Target, a NIPSNAP domain-containing protein from Sphingomonadales: MNCKHLLLSVAAAVSAAAMSAPASAQIELYKDYEPSPQVVEMTTVQVDDGQFETYLQGLKSTWIASNEVAKKLGIIKDYHIYWNTAPTVGTFDLVLEIVYPSVEDWAGSKANYMKFLDAYGKANIDKGDETVRSLYNKIREIKATYVMREVIVH

Starting binder, a 90-residue miniprotein and the first baseline: DDDDDDDDDDLIFVFEVKVKNNWKPLVYDPKDNDLFLKDPDGGFFPLGDDEVDDDIDLSSEEDMREFVREVMEERGEEVEGMTRFVLRRR

Predicted structure:
């Protein structure tokens, strides 16, 4: 995709100086806005033509199954799959979203890894790894991963 | 704590590596010497626990790139691209 985003037209109003209350126009970090402590990870995925349902079926037994365990353990807060229903050609078809309580939870730790391993099981982890190599890598492209925090405006 | 090596700045190092046309995060937390390669759709924690050798200088881009390539090569993958990000623990 190489379409230009949007072209900005700027219209200046002659009377802009007269309209504001005299209050400071300062918006300040940790006074007027702040980032959420939570982290939203969004992974954009392009799925090969005709493979959308095959990919979703795989995710049910890998990504979804493992995130249900992580959610029960409190390691993640939630997860979602979004379908891009009006994609631009050559972009992405799905977004895989995971909400973490903190940057540290997103980054991982040996303690959380061991809790997850104990609850989910090594056999299921190995099955996920095998599914990526034998199926996903043949039918989709991971376009990008974004690590975002909601901006809270007061 | 009375540890003299608390030069940890609450930083977490993220390396986005491109292998076989797919970007994957490799995440290093120096506080616990934890190294995780994330597989975005294979499962929550699909990859094993690795550790960073003490002699790797993470402020050196050359050392980081070499280290990441070695990790991926031990896994049988050739690195086609790499970027680094730093996150603050908060």
């Amino acid at each position: 995709m190489n379409c230009k985003h949007l072209l900005l037209s700027v219209a200046a109003a002659v009377s802009a100086a007269a309209m504001s209350a005299p209050a400071s126009a300062q918006i300040e970090l940790y006074k007027d806005y702040e980032p959420s402590p939570q982290v939203v990870e969004m992974t954009t995925v392009q799925v090969d033509d005709g493979q959308f349902e095959t990919y979703l079926q795989g995710l049910k037994s890998t990504w979804i199954a493992s995130n249900e365990v992580a959610k029960k353990l409190g390691i993640i807060k939630d997860y979602h799959i979004y379908w891009n229903t009006a994609p631009t050609v050559g972009t992405f078809d799905l977004v895989l979203e995971i909400v973490y309580p903190s940057v540290e939870d997103w980054a991982g730790s040996k303690a959380n890894y061991m809790k997850f391993l104990d609850a989910y099981g090594k056999a299921n982890i190995d099955k996920g790894d095998e599914t990526v190599r034998s199926l996903y890598n043949k039918i989709r492209e991971i376009k990008a991963t974004y690590v975002m925090r909601e901006v809270i405006v007061h | 704590d009375d540890d003299d090596d608390d030069d940890d700045d609450d930083l977490i190092f993220v390396f986005e590596v491109k292998v076989k046309n797919n970007w994957k995060p490799l995440v290093y937390d120096p506080k616990d010497n934890d190294l995780f390669l994330k597989d975005p759709d294979g499962g929550f924690f699909p990859l094993g626990d690795d550790e960073v050798d003490d002699d790797i200088d993470l402020s050196s881009e050359e050392d980081m790139r070499e280290f990441v390539r070695e990790v991926m090569e031990e896994r049988g993958e050739e690195v086609e691209g790499m970027t680094r990000f730093v996150l603050r623990r908060r």

The site spans target helices bearing Tyr55, Val103, Trp106, Tyr113 and Tyr136, and strands bearing Glu41 and Arg140 through Val147. All structures and binding outcomes here are computed, and none has been tested by experiment.

## Design 1

Q: What does Leu87Lys do in the binder's fifth strand?

A: Predicted affinity decreases sharply. Leu87 rests against target Val103 and Trp106, and the lysine variant has no reliable pose. A charge probably suits this nonpolar patch poorly.

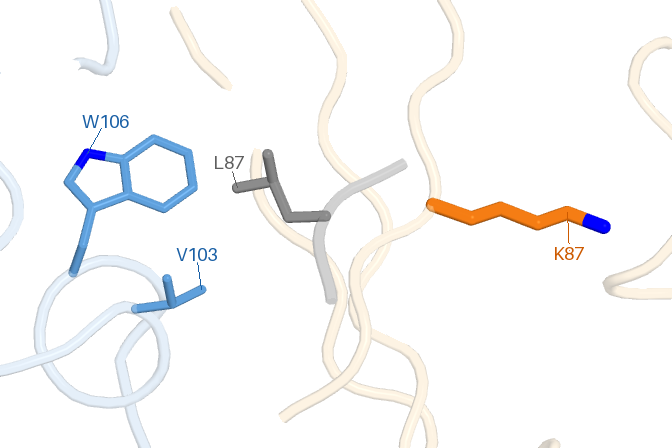
Leu87Lys laid onto the earlier pose beside target Val103 and Trp106, with the old side chain gray, the new one orange and target residues blue. These views use one predicted model apiece and draw its polar contacts as dashes; the text goes by what most predictions agree on, which may be fewer bonds.

## Design 2

Q: How does Ile12Val/Asn21Leu, in the first strand and a loop, fare?

A: It ranks far lower. Ile12 contacts target Ala107, and Asn21 hydrogen-bonds to target Glu141. Valine is shorter and leucine's side chain cannot hydrogen-bond, but without a dependable pose neither can be singled out.

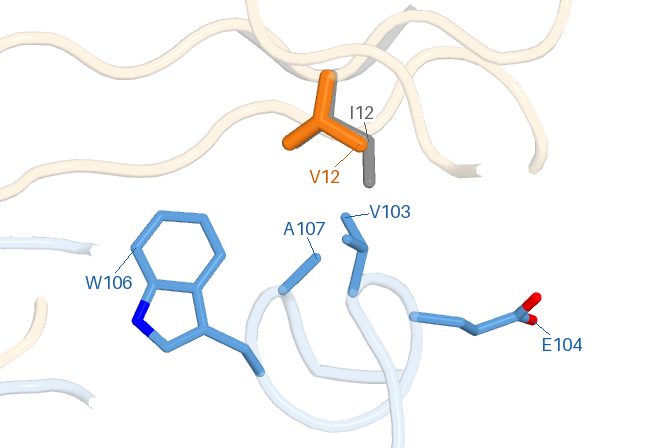
Ile12Val near target Val103, Trp106 and Ala107.

## Design 3

Q: What follows from Pro40Asp in the third strand?

A: It is predicted to destabilize the complex. Pro40 lies against target Thr43 and Ile142, its backbone hydrogen-bonded to target Trp63. The variant's placement is uncertain, but burying a carboxylate there may be costly.

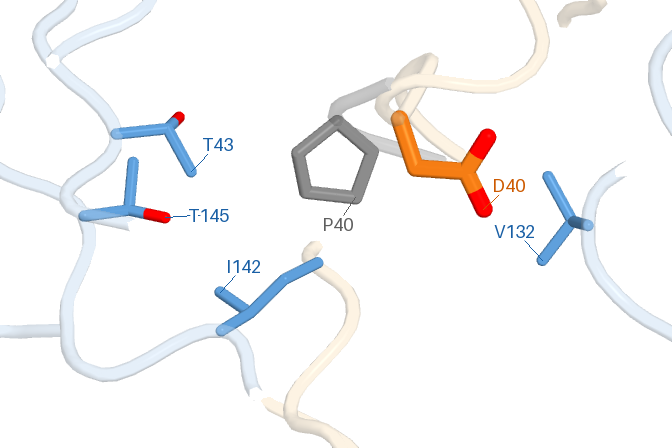
Pro40Asp near target Thr43 and Ile142.

## Design 4

Q: What about Asn21Leu/Phe45Leu, in a loop and the fourth strand?

A: The ranking is essentially unchanged. Leu21 gives up the hydrogen bond to target Glu141, while Leu45 keeps phenylalanine's packing against target Tyr113 and Phe116. That bond looks dispensable, which casts suspicion on Ile12Val in design 2 without proving it responsible.

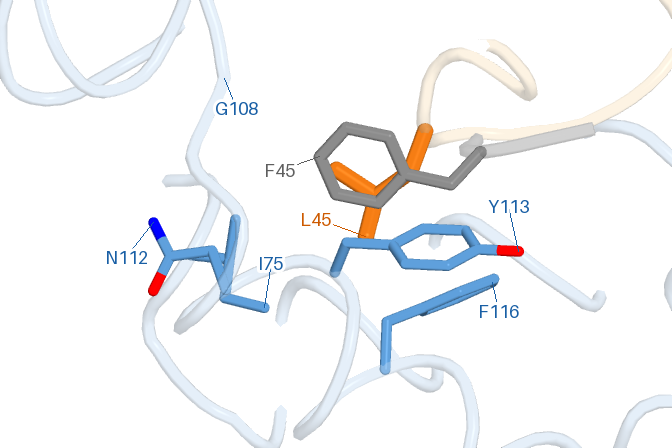
Phe45Leu beside target Tyr113 and Phe116.

## Design 5

Q: What does Pro40Gly do?

A: Predicted affinity increases, making this the baseline. Glycine only grazes target Thr43, Trp63 and Ile142, so added contact is not the explanation. It may relieve proline's backbone constraint without bringing in aspartate's charge.

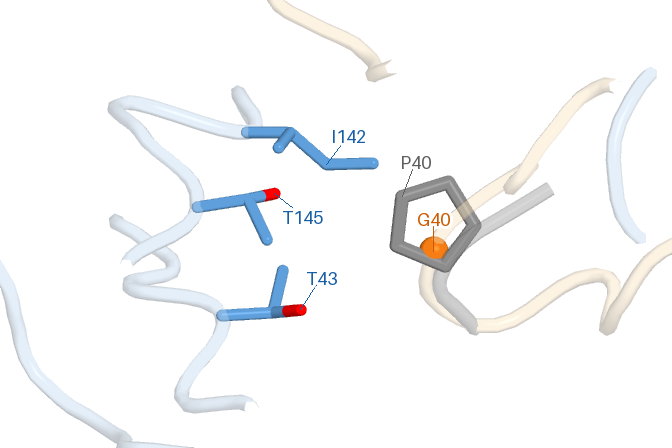
Pro40Gly near target Thr43 and Ile142.

## Design 6

Q: How does Phe45Tyr compare?

A: It is less likely to bind, by the model. Tyrosine keeps target Tyr113 and adds Gly108 and Phe116, but binder Pro46 leaves Tyr113 and binder Asp49 loses its salt bridge to target Lys110. Since leucine appeared tolerated, the extra hydroxyl may be awkward to accommodate.

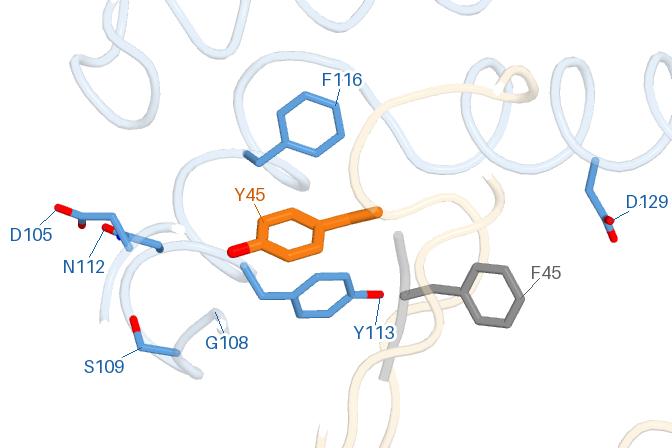
Phe45Tyr among target Gly108, Tyr113 and Phe116.

## Design 7

Q: What comes of Pro25Leu/Arg88Pro, in the second and fifth strands?

A: The pair is predicted to stabilize the complex and is carried forward. Position 25 still meets target Thr145, and position 88 remains peripheral. Binder Asn21 trades target Glu141 for backbone hydrogen bonds with Asn137 and Ile142, while binder Trp23 replaces Asn22 against Ile142. Removing Pro25 may improve strand pairing, though neither substitution is tested alone.

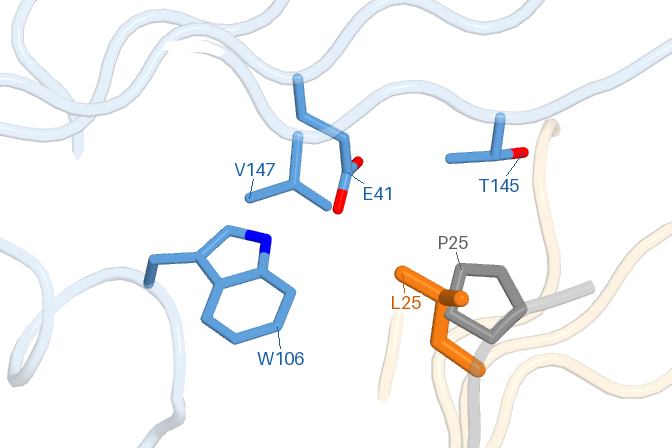
Pro25Leu near target Trp106 and Thr145.

## Design 8

Q: How does Asp34Trp/Arg89Gln, in the third strand and the tail, perform?

A: It ranks lower. Trp34 touches target Lys110 as aspartate does, but lacks the complementary charge, and Gln89 loses arginine's salt bridge to target Glu104. Either change could be responsible.

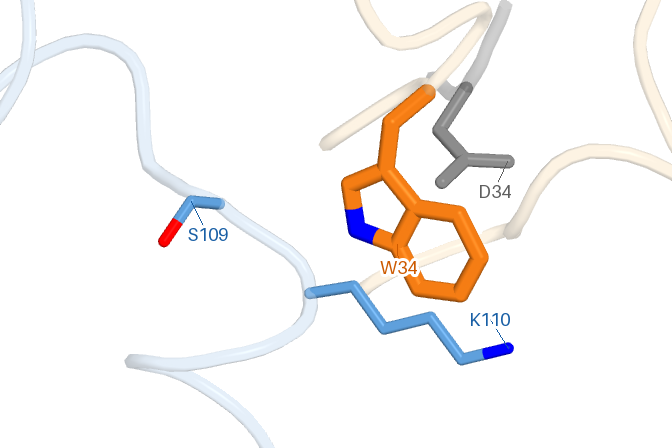
Asp34Trp beside target Ser109 and Lys110.

## Design 9

Q: What happens with Pro88Glu?

A: The model finds it more likely to bind, and it becomes the baseline. Glu88 only brushes target Tyr30, Val103 and Arg149, while binder Phe44 gains contact with target Tyr113. These contacts explain little, but glutamate may suit a strand better than proline.

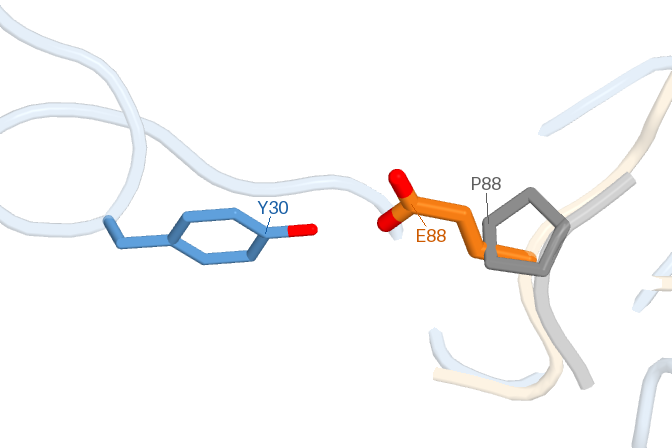
Pro88Glu near target Tyr30.

## Design 10

Q: What is the effect of Ile12Tyr/Phe85Arg, in the first and fifth strands?

A: Predicted affinity decreases. Tyr12 retains target Val103 and Ala107, while Arg85 loses a faint contact with target Val147. The binder shifts, pulling its Trp23 off target Lys143 and Ala144, and its Leu25 off target Trp106. Either tyrosine's bulk or arginine's charge might cause this.

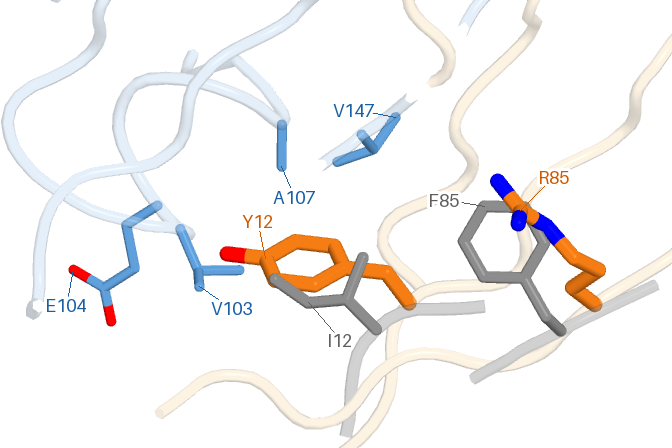
Ile12Tyr/Phe85Arg with target Val103, Ala107 and Val147.

## Design 11

Q: What does Phe36Tyr do in the third strand?

A: It is predicted to destabilize the complex severely. Phe36 covers target Gly108, Ser109 and Tyr113. Tyrosine hydrogen-bonds to the backbone of target Lys110 but leaves Tyr113, as do binder Phe44 and Pro46. The new bond apparently cannot repay the lost packing.

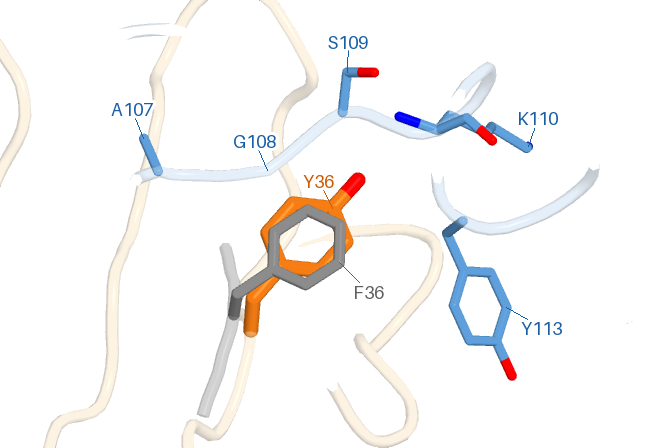
Phe36Tyr near target Gly108, Ser109, Lys110 and Tyr113.

## Design 12

Q: How does the loop substitution Asp41Trp fare?

A: It ranks much lower. Asp41 sits against target Tyr55 and Tyr136, with a hydrogen bond to Tyr55 and a salt bridge to Arg140. Tryptophan instead reaches target Thr62, Gly128, Asp129 and Val132. It seems too large for the original niche and cannot pair with arginine's charge.

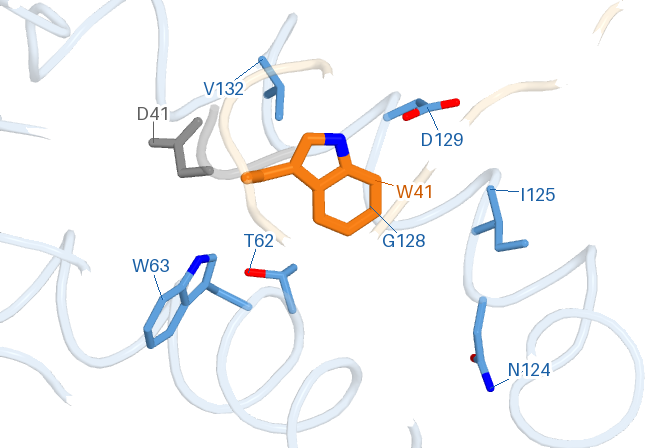
Asp41Trp among target Thr62, Trp63, Asp129 and Val132.

## Design 13

Q: And Asp41Gln?

A: Binding is less likely, by the model. Glutamine stays near target Tyr55, Tyr136 and Arg140, but loses both the hydrogen bond and the salt bridge. Polarity alone seems insufficient where a short, negative side chain fits.

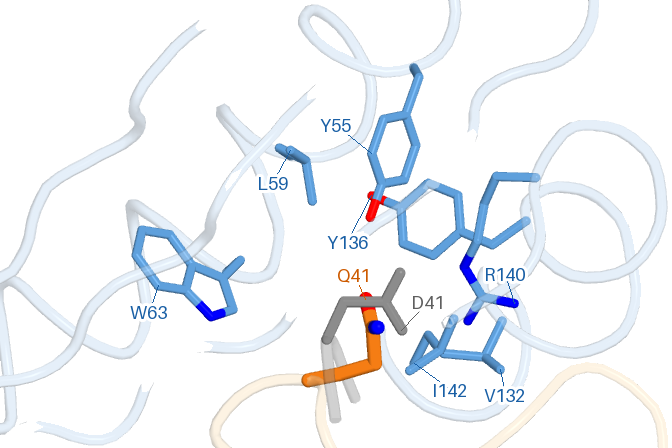
Asp41Gln near target Tyr55, Tyr136 and Arg140.

## Design 14

Q: What results from Lys38Tyr in the third strand?

A: Predicted affinity decreases steeply. Lys38 forms a salt bridge with target Glu41, hydrogen-bonds to target Tyr100 and the Trp106 backbone, and lies along Trp106. Tyrosine keeps only the backbone bond, and the binder shifts. Lysine's flexible stem and charged tip probably both matter.

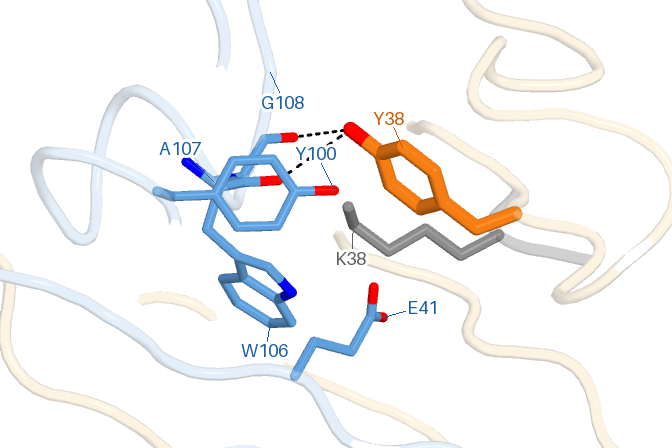
Lys38Tyr near target Glu41, Tyr100 and Trp106.

## Design 15

Q: Where does Ile12Lys rank?

A: It ranks far below the baseline. Lysine keeps target Ala107 and hydrogen-bonds to the Gly108 backbone, but leaves Val103. Binder Lys38 also loses its salt bridge to target Glu41. Together with the valine and tyrosine designs, this suggests that isoleucine's size and nonpolar character fit closely.

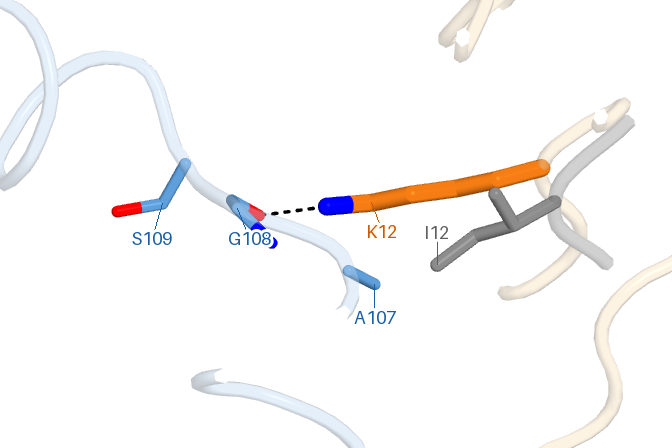
Ile12Lys near target Ala107 and Gly108, with the old binder laid onto the new pose.

## Design 16

Q: What does Phe85Tyr change?

A: Predicted affinity holds about level, and the baseline stays. Both rings merely skim target Val147, so the hydroxyl probably has little to gain or disturb.

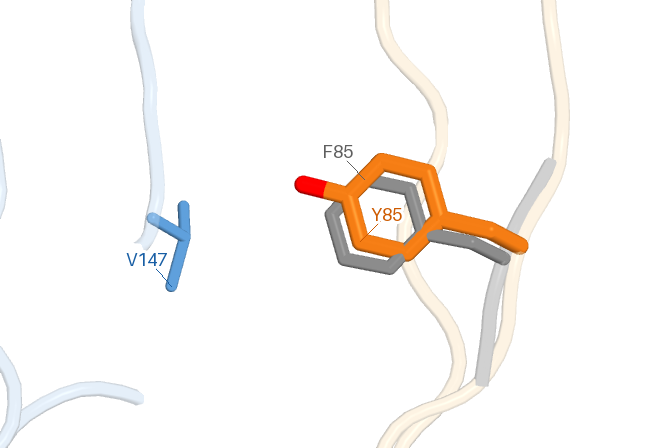
Phe85Tyr beside target Val147.

## Design 17

Q: How does Phe44Leu/Leu87Tyr, in the fourth and fifth strands, compare?

A: The pair is predicted to destabilize the complex. Leu44 largely loses phenylalanine's contact with target Tyr113, while Tyr87 keeps target Val103 and Trp106 and adds Val147. Lost aromatic packing or crowding at position 87 could each explain it.

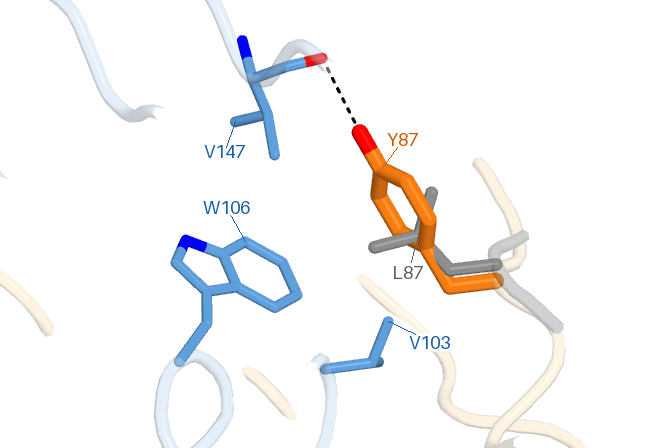
Leu87Tyr against target Val103, Trp106 and Val147.

## The final design and its target

Design 9 is the best overall, ranking far above the start with a confidently predicted interface. It carries Pro25Leu/Pro40Gly/Arg88Glu.

Final binder: DDDDDDDDDDLIFVFEVKVKNNWKLLVYDPKDNDLFLKDGDGGFFPLGDDEVDDDIDLSSEEDMREFVREVMEERGEEVEGMTRFVLERR

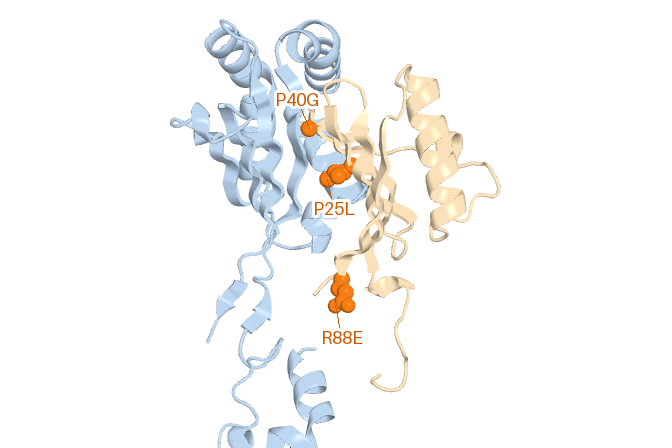
The final complex, with the target pale blue, the binder pale orange and side chains that differ from the start as orange spheres.

The predictions favor nonpolar side chains over target Val103, Trp106 and Ala107, supplied by binder Ile12, Val14, Leu25, Val27 and Leu87. They also favor binder Phe36, Phe44 and Pro46 around target Tyr113, and binder Asn21 and Trp23 along the target strand at Ile142.

Charges are favored where they have partners: binder Lys38 with target Glu41, a short acid at binder position 41 with target Arg140 and, less certainly, binder Arg89 with target Glu104. Glycine is preferred at binder position 40 and glutamate over proline at 88, while 85 accepts phenylalanine or tyrosine.

On the binder, the predictions argue against lysine at 12 or 87, aspartate at 40, an added hydroxyl at 36 or 45, and aromatic replacements for Lys38 or Asp41.